Substitutions in a nanobody against a Sphingobacterium peptidase domain protein

The surface covered by the starting nanobody was a patchwork of strands, loops and a bit of helix, where exposed aromatic and aliphatic side chains lay among charged ones. It belonged to a peptidase S24/S26A/S26B/S26C domain-containing protein from Sphingobacterium, of which the sequence here may be a single domain. All structures and binding outcomes below were computed, and none was measured.

Target sequence: MLKLTTTPSKSNVKAKCHYFEAQGNSMNNGKIYNAITDGMVLQCSEVPKDEWSAKIPELIAFSCVFMMYDGDIILKSVYYVSQDCKTITLRSLNSNKKEYPDFEIELANVRTVYIVDKRVI

Starting nanobody: QVQLVEYGGGSVQAGGYLRLSCVASGSISDFAILGWYRQAPGKERELVASINYHDYTIYADSVKGRFTISRDNAKNTVYLQMNSLKPEDTAVYYCAAAYEGFRSDYYWGQGTQVTVSS

The predicted pose of the binder on its target:
């Protein structure tokens, strides 16, 4: 689960930054190079909707934030994108598949897609 | 420090073939994504092909059916087989690697020139 933090407000730079605070342990695999721990702040970039068909398949293996029309905000690794680019299989970095199973989302239910650029330490 | 070194670039006539290789200084089995990008003069760097840790592959439409990405983890090497080359394939080709995680964490090689003459 994520909380939206303040977006930097001063910039007319093309790259807008959005900040999310991670909650829980689904993305905590205990590895220093990619674990996302509870409370960690993430700097993210929006994937513009008119670029989804070209860019969504390039997100495989990256941590992404999906803001759903139903109000859910999902932080997961992109595992698979369907050939027609209508569904995405998401996975948790935590290897406990019983607690954190893979699941699919439909892009039609997604309001906004962000790629995580880095962890903010 | 991960270093990536590209080999196999050169000049070839249209319709020809080349095989690029990229040797990593560390184990490539630790990377979630390995790929090839290219940049032609005056254009932005673009994805050519990538292969992830599950061997799922992505190809640019312009190279689909002509190019094949593969890897050999024992040799720490990623390959790009380029067949039926066209003058528009002329570019500097870059090897790229990323751990599972974050977009800012790509590692890049220095690039190798591929020139396709008509």
């Amino acid at each position: 689960m994520l909380k939206l933090t303040t977006t930097p407000s001063k910039s007319n730079v093309k790259a807008k930054c959005h900040y999310f605070e991670a909650q829980g342990n689904s993305m905590n695999n205990g590895k220093i190079y990619n674990a996302i721990t509870d409370g960690m702040v993430l700097q993210c970039s929006e994937v513009p909707k008119d670029e989804w068909s070209a860019k969504i398949p390039e997100l495989i293996a990256f941590s992404c934030v999906f803001m759903m029309y139903d109000g859910d905000i999902i932080l997961k690794s992109v595992y698979y994108v369907s050939q027609d680019c209508k569904t995405i299989t998401l996975r948790s970095l935590n290897s406990n598949k019983k607690e954190y199973p893979d699941f699919e989302i439909e892009l039609a239910n997604v309001r906004t897609v962000y790629i995580v650029d880095k962890r903010v330490i | 420090q991960v270093q990536l070194v590209e080999y196999g670039g050169g000049s070839v006539q249209a319709g020809g073939y080349l095989r690029l290789s990229c040797v990593a200084s560390g184990s490539i089995s630790d990377f979630a994504i390995l790929g090839w990008y290219r940049q032609a003069p005056g254009k932005e760097r673009e994805l050519v092909a990538s292969i992830n840790y599950h061997d799922y592959t992505i190809y640019a439409d312009s190279v689909k059916g002509r190019f094949t990405i593969s890897r050999d983890n024992a040799k720490n090497t990623v390959y790009l087989q380029m067949n039926s080359l066209k003058p528009e394939d002329t570019a500097v080709y870059y090897c790229a690697a990323a751990y599972e995680g974050f977009r800012s964490d790509y590692y890049w090689g220095q690039g190798t020139q591929v020139t396709v003459s008509s």

Numbering runs sequentially along each chain and follows no antibody scheme. At the start, the binder's CDR3 loop made backbone hydrogen bonds to target Ala61, Ser63, Val116 and Asp117, while CDR2 lay against target Pro57, Tyr79, Tyr80 and Arg91. Every substitution was made in the binder, and each candidate was built on and compared with the best design so far.

Candidate 1. Tyrosine 106 to aspartate gave a variant predicted to bind worse than the starting design. Tyr106, in CDR3, had rested against target Phe62, and the variant could not be placed with confidence. A short, charged side chain was probably a poor substitute for a ring on that greasy surface.

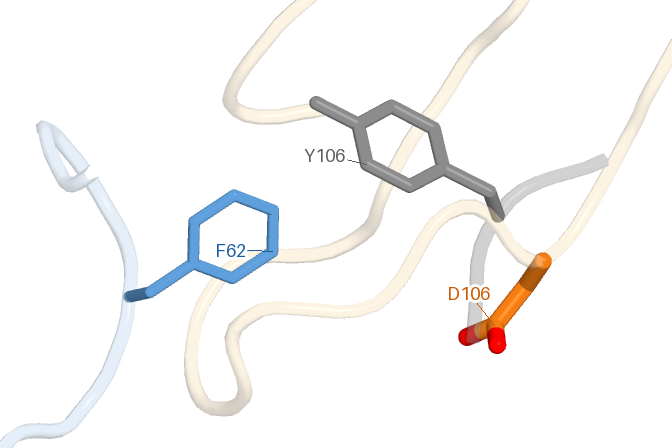
Tyrosine 106 to aspartate beside target Phe62, with the variant laid onto the earlier pose, the old side chain gray, the new one orange and target residues blue. Only one of the repeated predictions is pictured each time, with dashes for its possible hydrogen bonds; the text counts only contacts that most of the models share.

Candidate 2. With alanine 32 to histidine and tyrosine 99 to tryptophan, predicted affinity decreased sharply. Ala32 in CDR1 had grazed target Ala61, and Tyr99 in CDR3 had leaned on target Tyr33. Both replacements were bulkier, so crowding was plausible, but no reliable pose emerged and neither could be singled out.

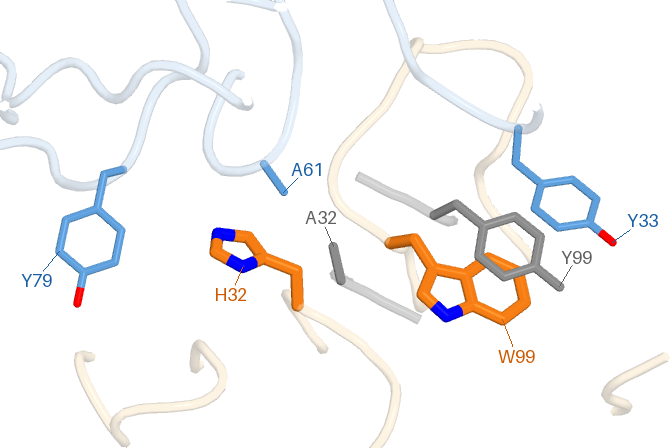
Alanine 32 to histidine and tyrosine 99 to tryptophan, with target Tyr33, Ala61 and Tyr79.

Candidate 3. Given tyrosine 106 to phenylalanine, modelled binding stayed about level. The new ring met target Phe62 as the old one had. Together with the aspartate result, this suggested that the ring mattered and the hydroxyl was dispensable. The starting design was retained.

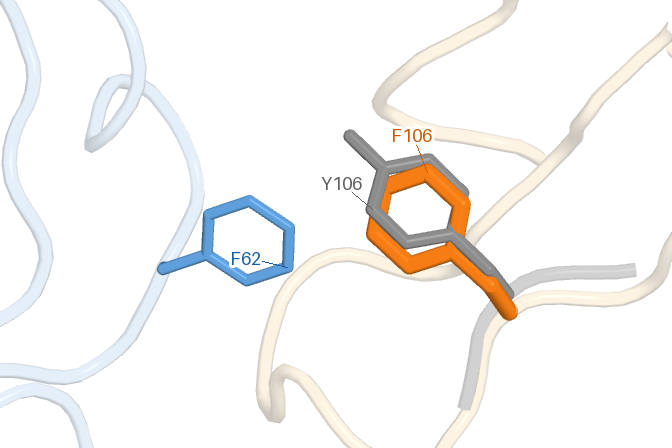
Tyrosine 106 to phenylalanine, with target Phe62.

Candidate 4. Arginine 103 to glycine left the binder's predicted hold looser. Arg103, in CDR3, had formed a salt bridge with target Asp117, hydrogen-bonded to target Ser45, lain along target Ile115 and paired its backbone with target Val116. Glycine removed the whole side chain and probably made the loop floppier. The variant's placement was uncertain.

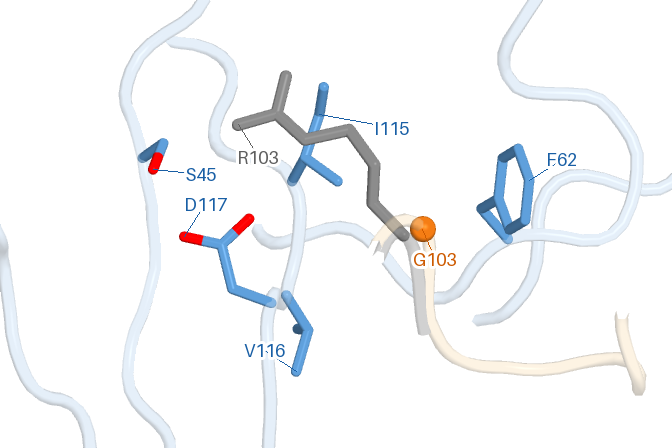
Arginine 103 to glycine, with target Ser45, Ile115, Val116 and Asp117.

Candidate 5. On this prediction, isoleucine 58 to leucine with aspartate 105 to glutamate made little difference to binding. In CDR2, position 58 gave up its contact with target Pro57 and only brushed target Glu58. In CDR3, Asp105 had skimmed target Tyr33, whereas the longer Glu105 reached a salt bridge with target Arg119. Gain and loss may have cancelled, and neither substitution was kept.

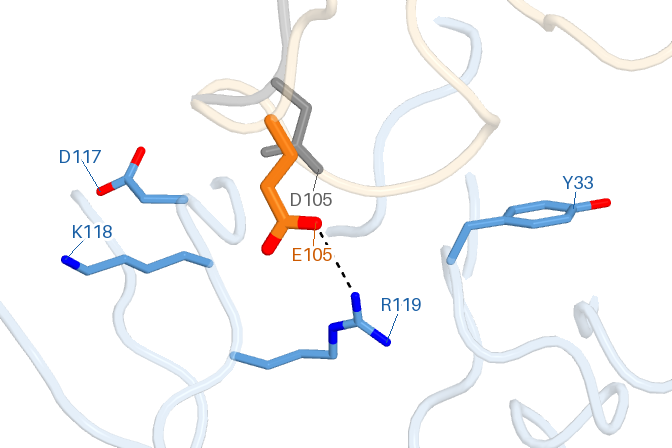
Aspartate 105 to glutamate, with target Tyr33, Asp117, Lys118 and Arg119.

Candidate 6. Arginine 103 to phenylalanine pushed predicted binding neither up nor down to any real extent. Arginine's salt bridge and hydrogen bonds disappeared, and binder Phe102 lost target Lys118, but the new ring settled among target Lys55, Leu59, Phe62 and Ile115. Nonpolar contact apparently compensated, as glycine could not. The starting design still stood.

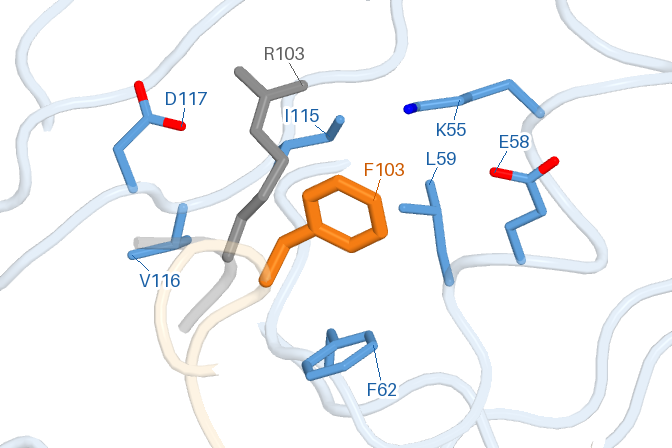
Arginine 103 to phenylalanine, with target Lys55, Leu59, Phe62, Ile115 and Asp117.

Candidate 7. A variant combining isoleucine 33 to valine, arginine 103 to phenylalanine and serine 104 to glycine was predicted to bind better. Phe103 took the same nonpolar site and also touched target Glu58. Val33, in CDR1, kept target Phe62 but let go of target Ala61. Gly104 lost serine's hydrogen bonds to target Asp117, and binder Glu100 lost its bonds to target Ser77 and Arg91, so the contacts hardly explained the gain. Since Phe103 alone had been neutral, at least one of the smaller residues presumably helped, perhaps by letting the loop settle. All three were carried forward.

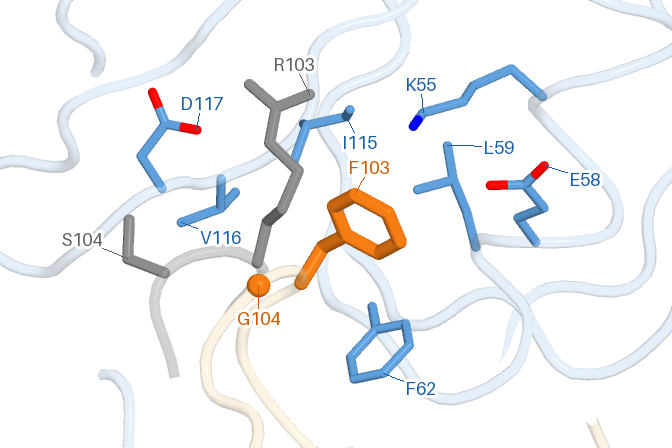
Arginine 103 to phenylalanine and serine 104 to glycine, with target Glu58, Leu59, Phe62, Ile115 and Asp117.

Candidate 8. After tyrosine 99 to glutamate, computed affinity increased. Tyrosine had simply leaned on target Tyr33, while glutamate kept that contact and added a hydrogen bond, a natural pairing of a carboxylate with a phenol. Binder Phe102 also regained target Lys118. The new bond was a likely source of the gain, and this became the best design so far.

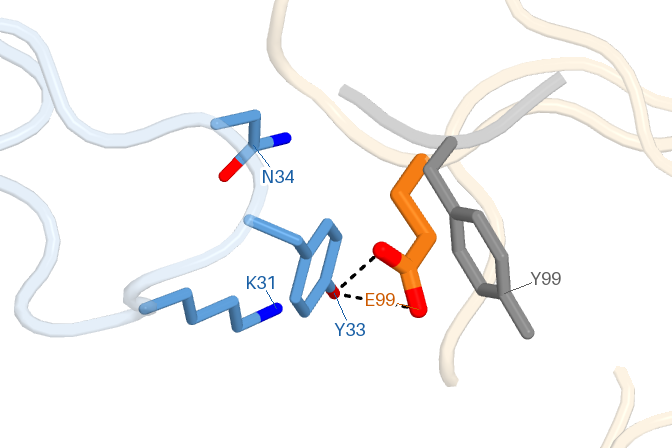
Tyrosine 99 to glutamate, with target Lys31, Tyr33 and Asn34.

Candidate 9. With valine 33 to isoleucine and asparagine 52 to tyrosine, predicted binding dropped steeply. Ile33 recovered target Ala61, and Tyr52 in CDR2 pressed against target Ile60, which asparagine had only grazed. Binder Glu99 and Glu100 gained salt bridges to target Lys31 and Arg91 respectively, while contacts with target Tyr33, Glu58 and Lys118 were lost. These exchanges did not clearly account for so large a fall, and the pair was dropped.

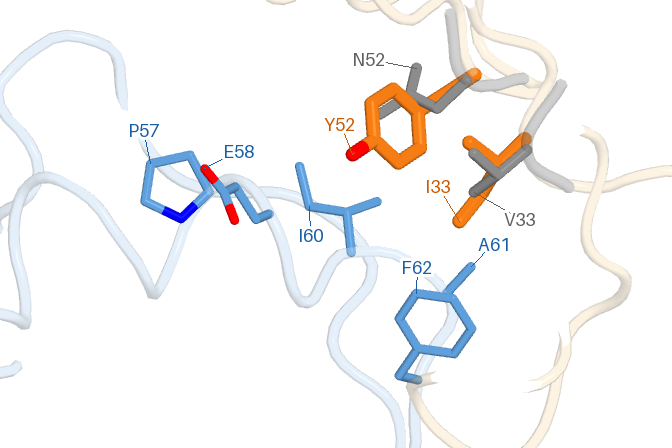
Valine 33 to isoleucine and asparagine 52 to tyrosine, with target Ile60, Ala61 and Phe62.

Candidate 10. Tyrosine 56 to leucine with phenylalanine 102 to alanine left the modelled hold far looser. Phe102, in CDR3, had filled a site lined by target Asn34, Ile36, Val116, Lys118 and Arg119, whereas alanine touched only target Phe62. The binder shifted, position 56 in CDR2 moved from target Ile60 to Pro57, and binder Glu99 traded target Tyr33 for Lys31. Removing the ring from its site may have cost much, though it was not tested apart from Leu56.

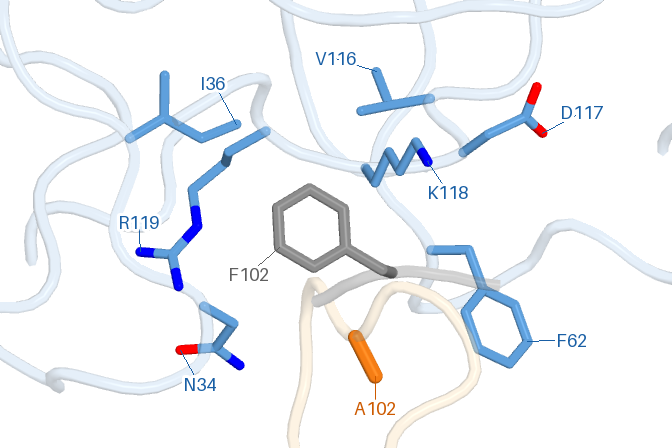
Phenylalanine 102 to alanine, with target Asn34, Ile36, Phe62, Val116, Lys118 and Arg119.

Candidate 11. On this prediction, phenylalanine 102 to arginine made binding much weaker. Arginine also left the ring's site and lay against target Phe62. The pose shifted, taking binder Val33 from target Phe62 to Ile60 and binder Tyr53 off target Ala61. In this setting, the loss of the ring's contacts seemed to go uncompensated, and a positive charge would have been ill suited to a site bordered by target Lys118 and Arg119.

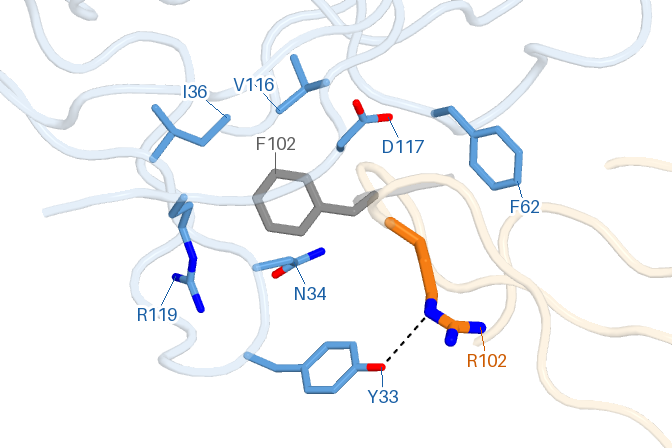
Phenylalanine 102 to arginine, with target Asn34, Ile36, Phe62, Val116 and Arg119.

Candidate 12. Isoleucine 58 to valine with phenylalanine 103 to glutamine pushed predicted binding downward. Val58 still met target Glu58. Gln103 kept target Phe62 but lost the ring's contacts with target Lys55, Glu58, Leu59 and Ile115. A polar amide in a largely nonpolar site seemed the likelier cause, although the substitutions were not separated.

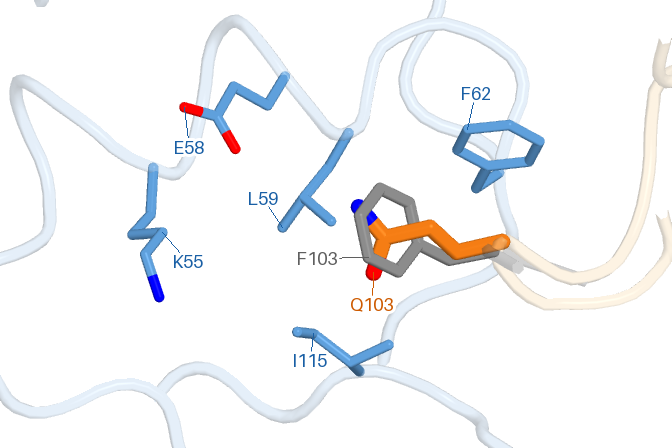
Phenylalanine 103 to glutamine, with target Lys55, Glu58, Leu59, Phe62 and Ile115.

Candidate 13. The variant with tyrosine 53 to leucine and glutamate 99 to arginine was predicted to bind worse. Tyr53, in CDR2, had covered target Ala61 and Tyr79, but leucine found no lasting partner. Arg99 touched target Tyr33 without glutamate's hydrogen bond. The binder moved, and its Gly101 lost a backbone bond to target Ser63. Either substitution could have been responsible.

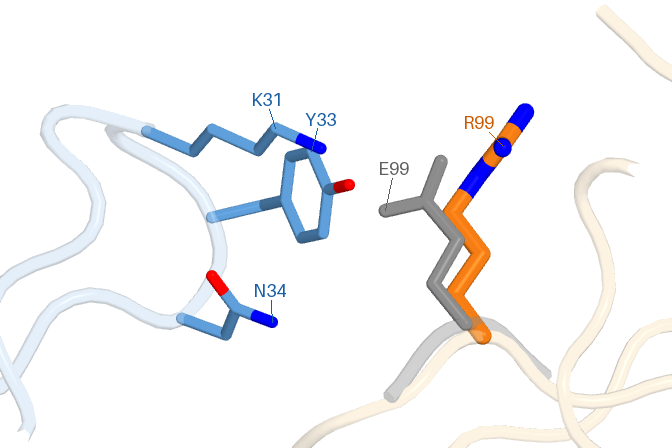
Glutamate 99 to arginine, with target Lys31, Tyr33 and Asn34.

Candidate 14. Following tyrosine 56 to phenylalanine and phenylalanine 103 to asparagine, expected affinity decreased greatly. The pose shifted, and position 56 slid from target Ile60 to Pro57. Asn103, like glutamine before it, retained only target Phe62. That echo suggested an amide could not replace the ring, although the missing hydroxyl at 56 may also have counted.

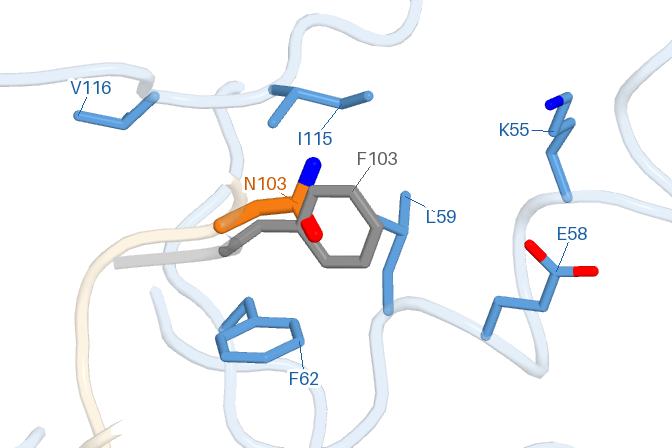
Phenylalanine 103 to asparagine, with target Lys55, Glu58, Leu59, Phe62 and Ile115.

Candidate 15. Given asparagine 52 to phenylalanine and phenylalanine 102 to arginine, predicted binding rose. Phe52 lay against target Ile60, where asparagine had made only glancing contact, and the binder took a new pose. Arg102 rested on target Phe62 and paired its backbone with target Ala61 and Ser63. Binder Phe103 moved into the site Phe102 had vacated, among target Asn34, Ile36, Val116, Lys118 and Arg119. Binder Gly104 bonded to the backbone of target Val116, and binder Glu100 regained its salt bridge with target Arg91.

Arg102 alone had been strongly unfavorable, so Phe52 evidently changed its setting, perhaps by supporting this rearrangement. Phe52 was never tried alone, and the similar Tyr52 had fared badly alongside Ile33 and Phe102, so a ring at 52 was no guarantee. Both substitutions were carried forward.

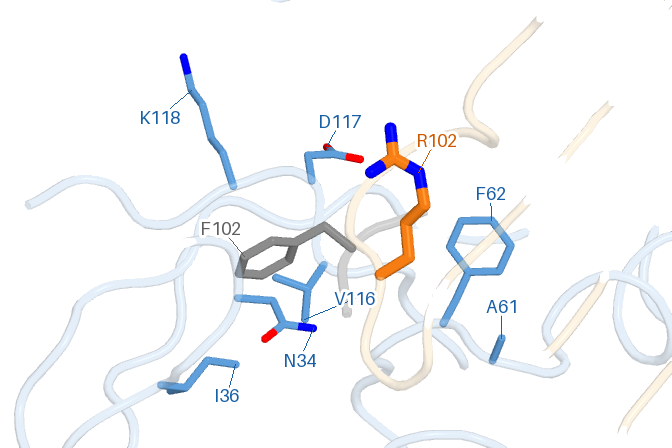
Phenylalanine 102 to arginine, with target Asn34, Ile36, Ala61, Phe62 and Val116.

Candidate 16. Phenylalanine 103 to histidine, glycine 104 to proline and tyrosine 106 to proline left the predicted hold much looser, with no trustworthy pose. Histidine was more polar than the ring it replaced. Proline lacked the backbone NH that position 104 could offer target Val116, and at 106 it removed the aromatic partner of target Phe62. Any of these might have done the damage.

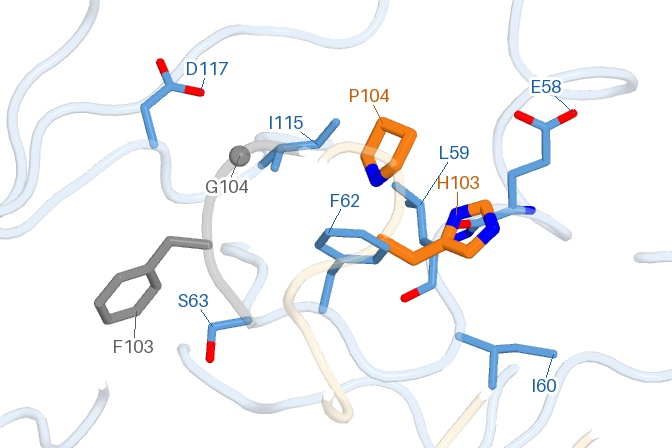
Phenylalanine 103 to histidine and glycine 104 to proline, laid onto the earlier pose, with target Phe62, Ser63, Ile115 and Asp117.

Candidate 17. On this prediction, arginine 102 to leucine, phenylalanine 103 to aspartate and aspartate 105 to valine made binding far weaker. The variant could not be positioned reliably. Arg102 had bonded to the target through its backbone, and Asp105 had only brushed target Phe62. The strongest suspicion therefore fell on Asp103, a short acid replacing a ring beside target Ile36, Val116 and Asp117, though its effect was not isolated.

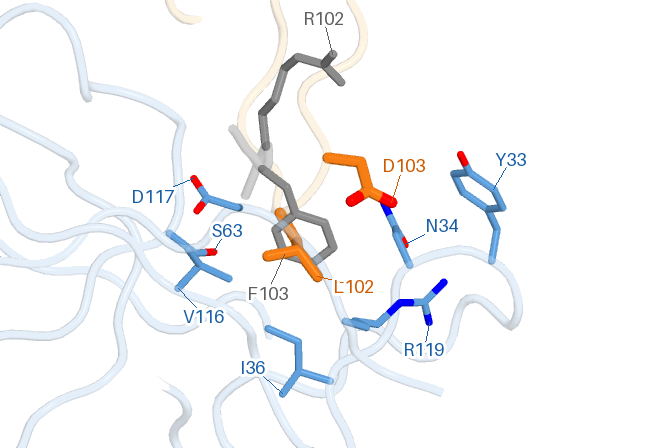
Arginine 102 to leucine and phenylalanine 103 to aspartate, with target Asn34, Ile36, Ser63, Val116 and Asp117.

Candidate 18. Histidine 54 to serine, phenylalanine 103 to alanine and glycine 104 to proline pushed computed binding far downward, again leaving the pose in doubt. His54, in CDR2, had hydrogen-bonded to target Tyr79. Alanine was too small to fill the site of Phe103, and proline would have hindered backbone pairing with target Val116. The individual costs remained unknown.

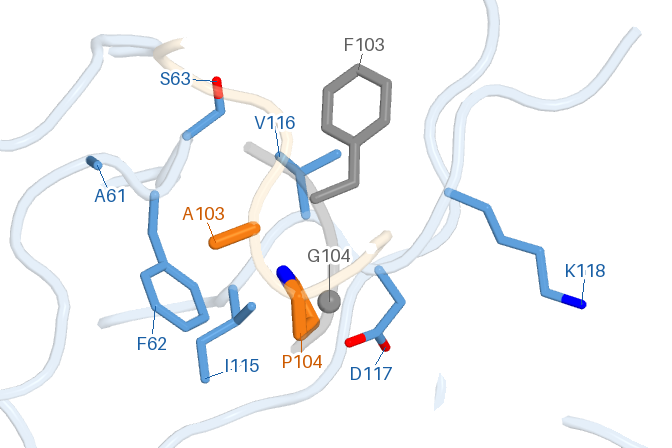
Phenylalanine 103 to alanine and glycine 104 to proline, with target Ser63, Val116, Asp117 and Lys118.

Candidate 19. The variant with histidine 54 to leucine, tyrosine 56 to arginine and tyrosine 106 to phenylalanine was predicted to bind better. Leu54 gave up the hydrogen bond to target Tyr79 and merely skimmed it. Arg56 took over tyrosine's contact with target Tyr80, where a guanidinium group could suit the aromatic face. Phe106 stayed on target Phe62, and binder Gly101 gained a backbone hydrogen bond to target Asn34. Phe106 had been neutral in the starting design, but the gain could not be assigned to any one substitution. All three were kept.

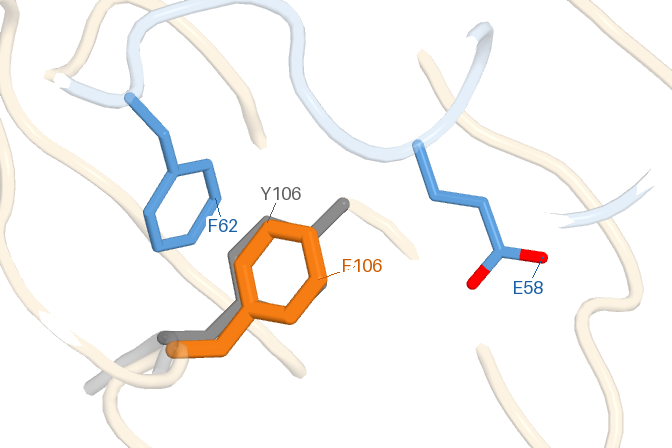
Tyrosine 106 to phenylalanine, with target Glu58 and Phe62.

Candidate 19 was the best design overall, with a confidently modelled interface and far better predicted binding than the start. It carried Val33, Phe52, Leu54, Arg56, Glu99, Arg102, Phe103, Gly104 and Phe106.

Final nanobody: QVQLVEYGGGSVQAGGYLRLSCVASGSISDFAVLGWYRQAPGKERELVASIFYLDRTIYADSVKGRFTISRDNAKNTVYLQMNSLKPEDTAVYYCAAAEEGRFGDFYWGQGTQVTVSS

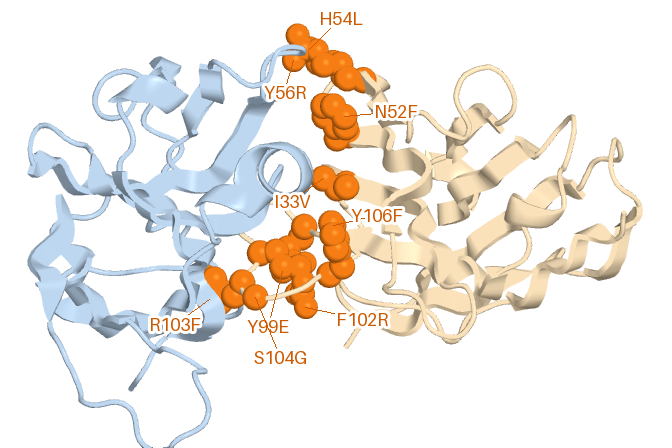
The final complex, with the target pale blue, the binder pale orange and side chains that differ from the start as orange spheres.

The predictions favored a binder whose CDR3 carried the interface, with the backbone of residues 100 to 104 bonded to target Asn34, Ala61, Ser63 and Val116. They favored a phenylalanine in the site formed by target Asn34, Ile36, Val116 and Arg119, supplied first from position 102 and finally from 103, and an aromatic ring at 106 against target Phe62. Glutamate suited position 99 beside target Tyr33, and Glu100 paired with target Arg91. Around this core, the best model placed binder Val33, Phe52 and Tyr53 on target Ile60, binder Arg56 on target Tyr80, and framework Tyr37 of the binder on target Glu58.

The predictions disfavored aspartate at 106, glycine at 103, and removing the ring at 102 with nothing to take its place. Candidates with small or polar replacements for Phe103, or proline at 104, also fared poorly, though always in company with other substitutions. Arginine at 102 was favored only together with Phe52, in a pose where the neighboring ring refilled the vacated site.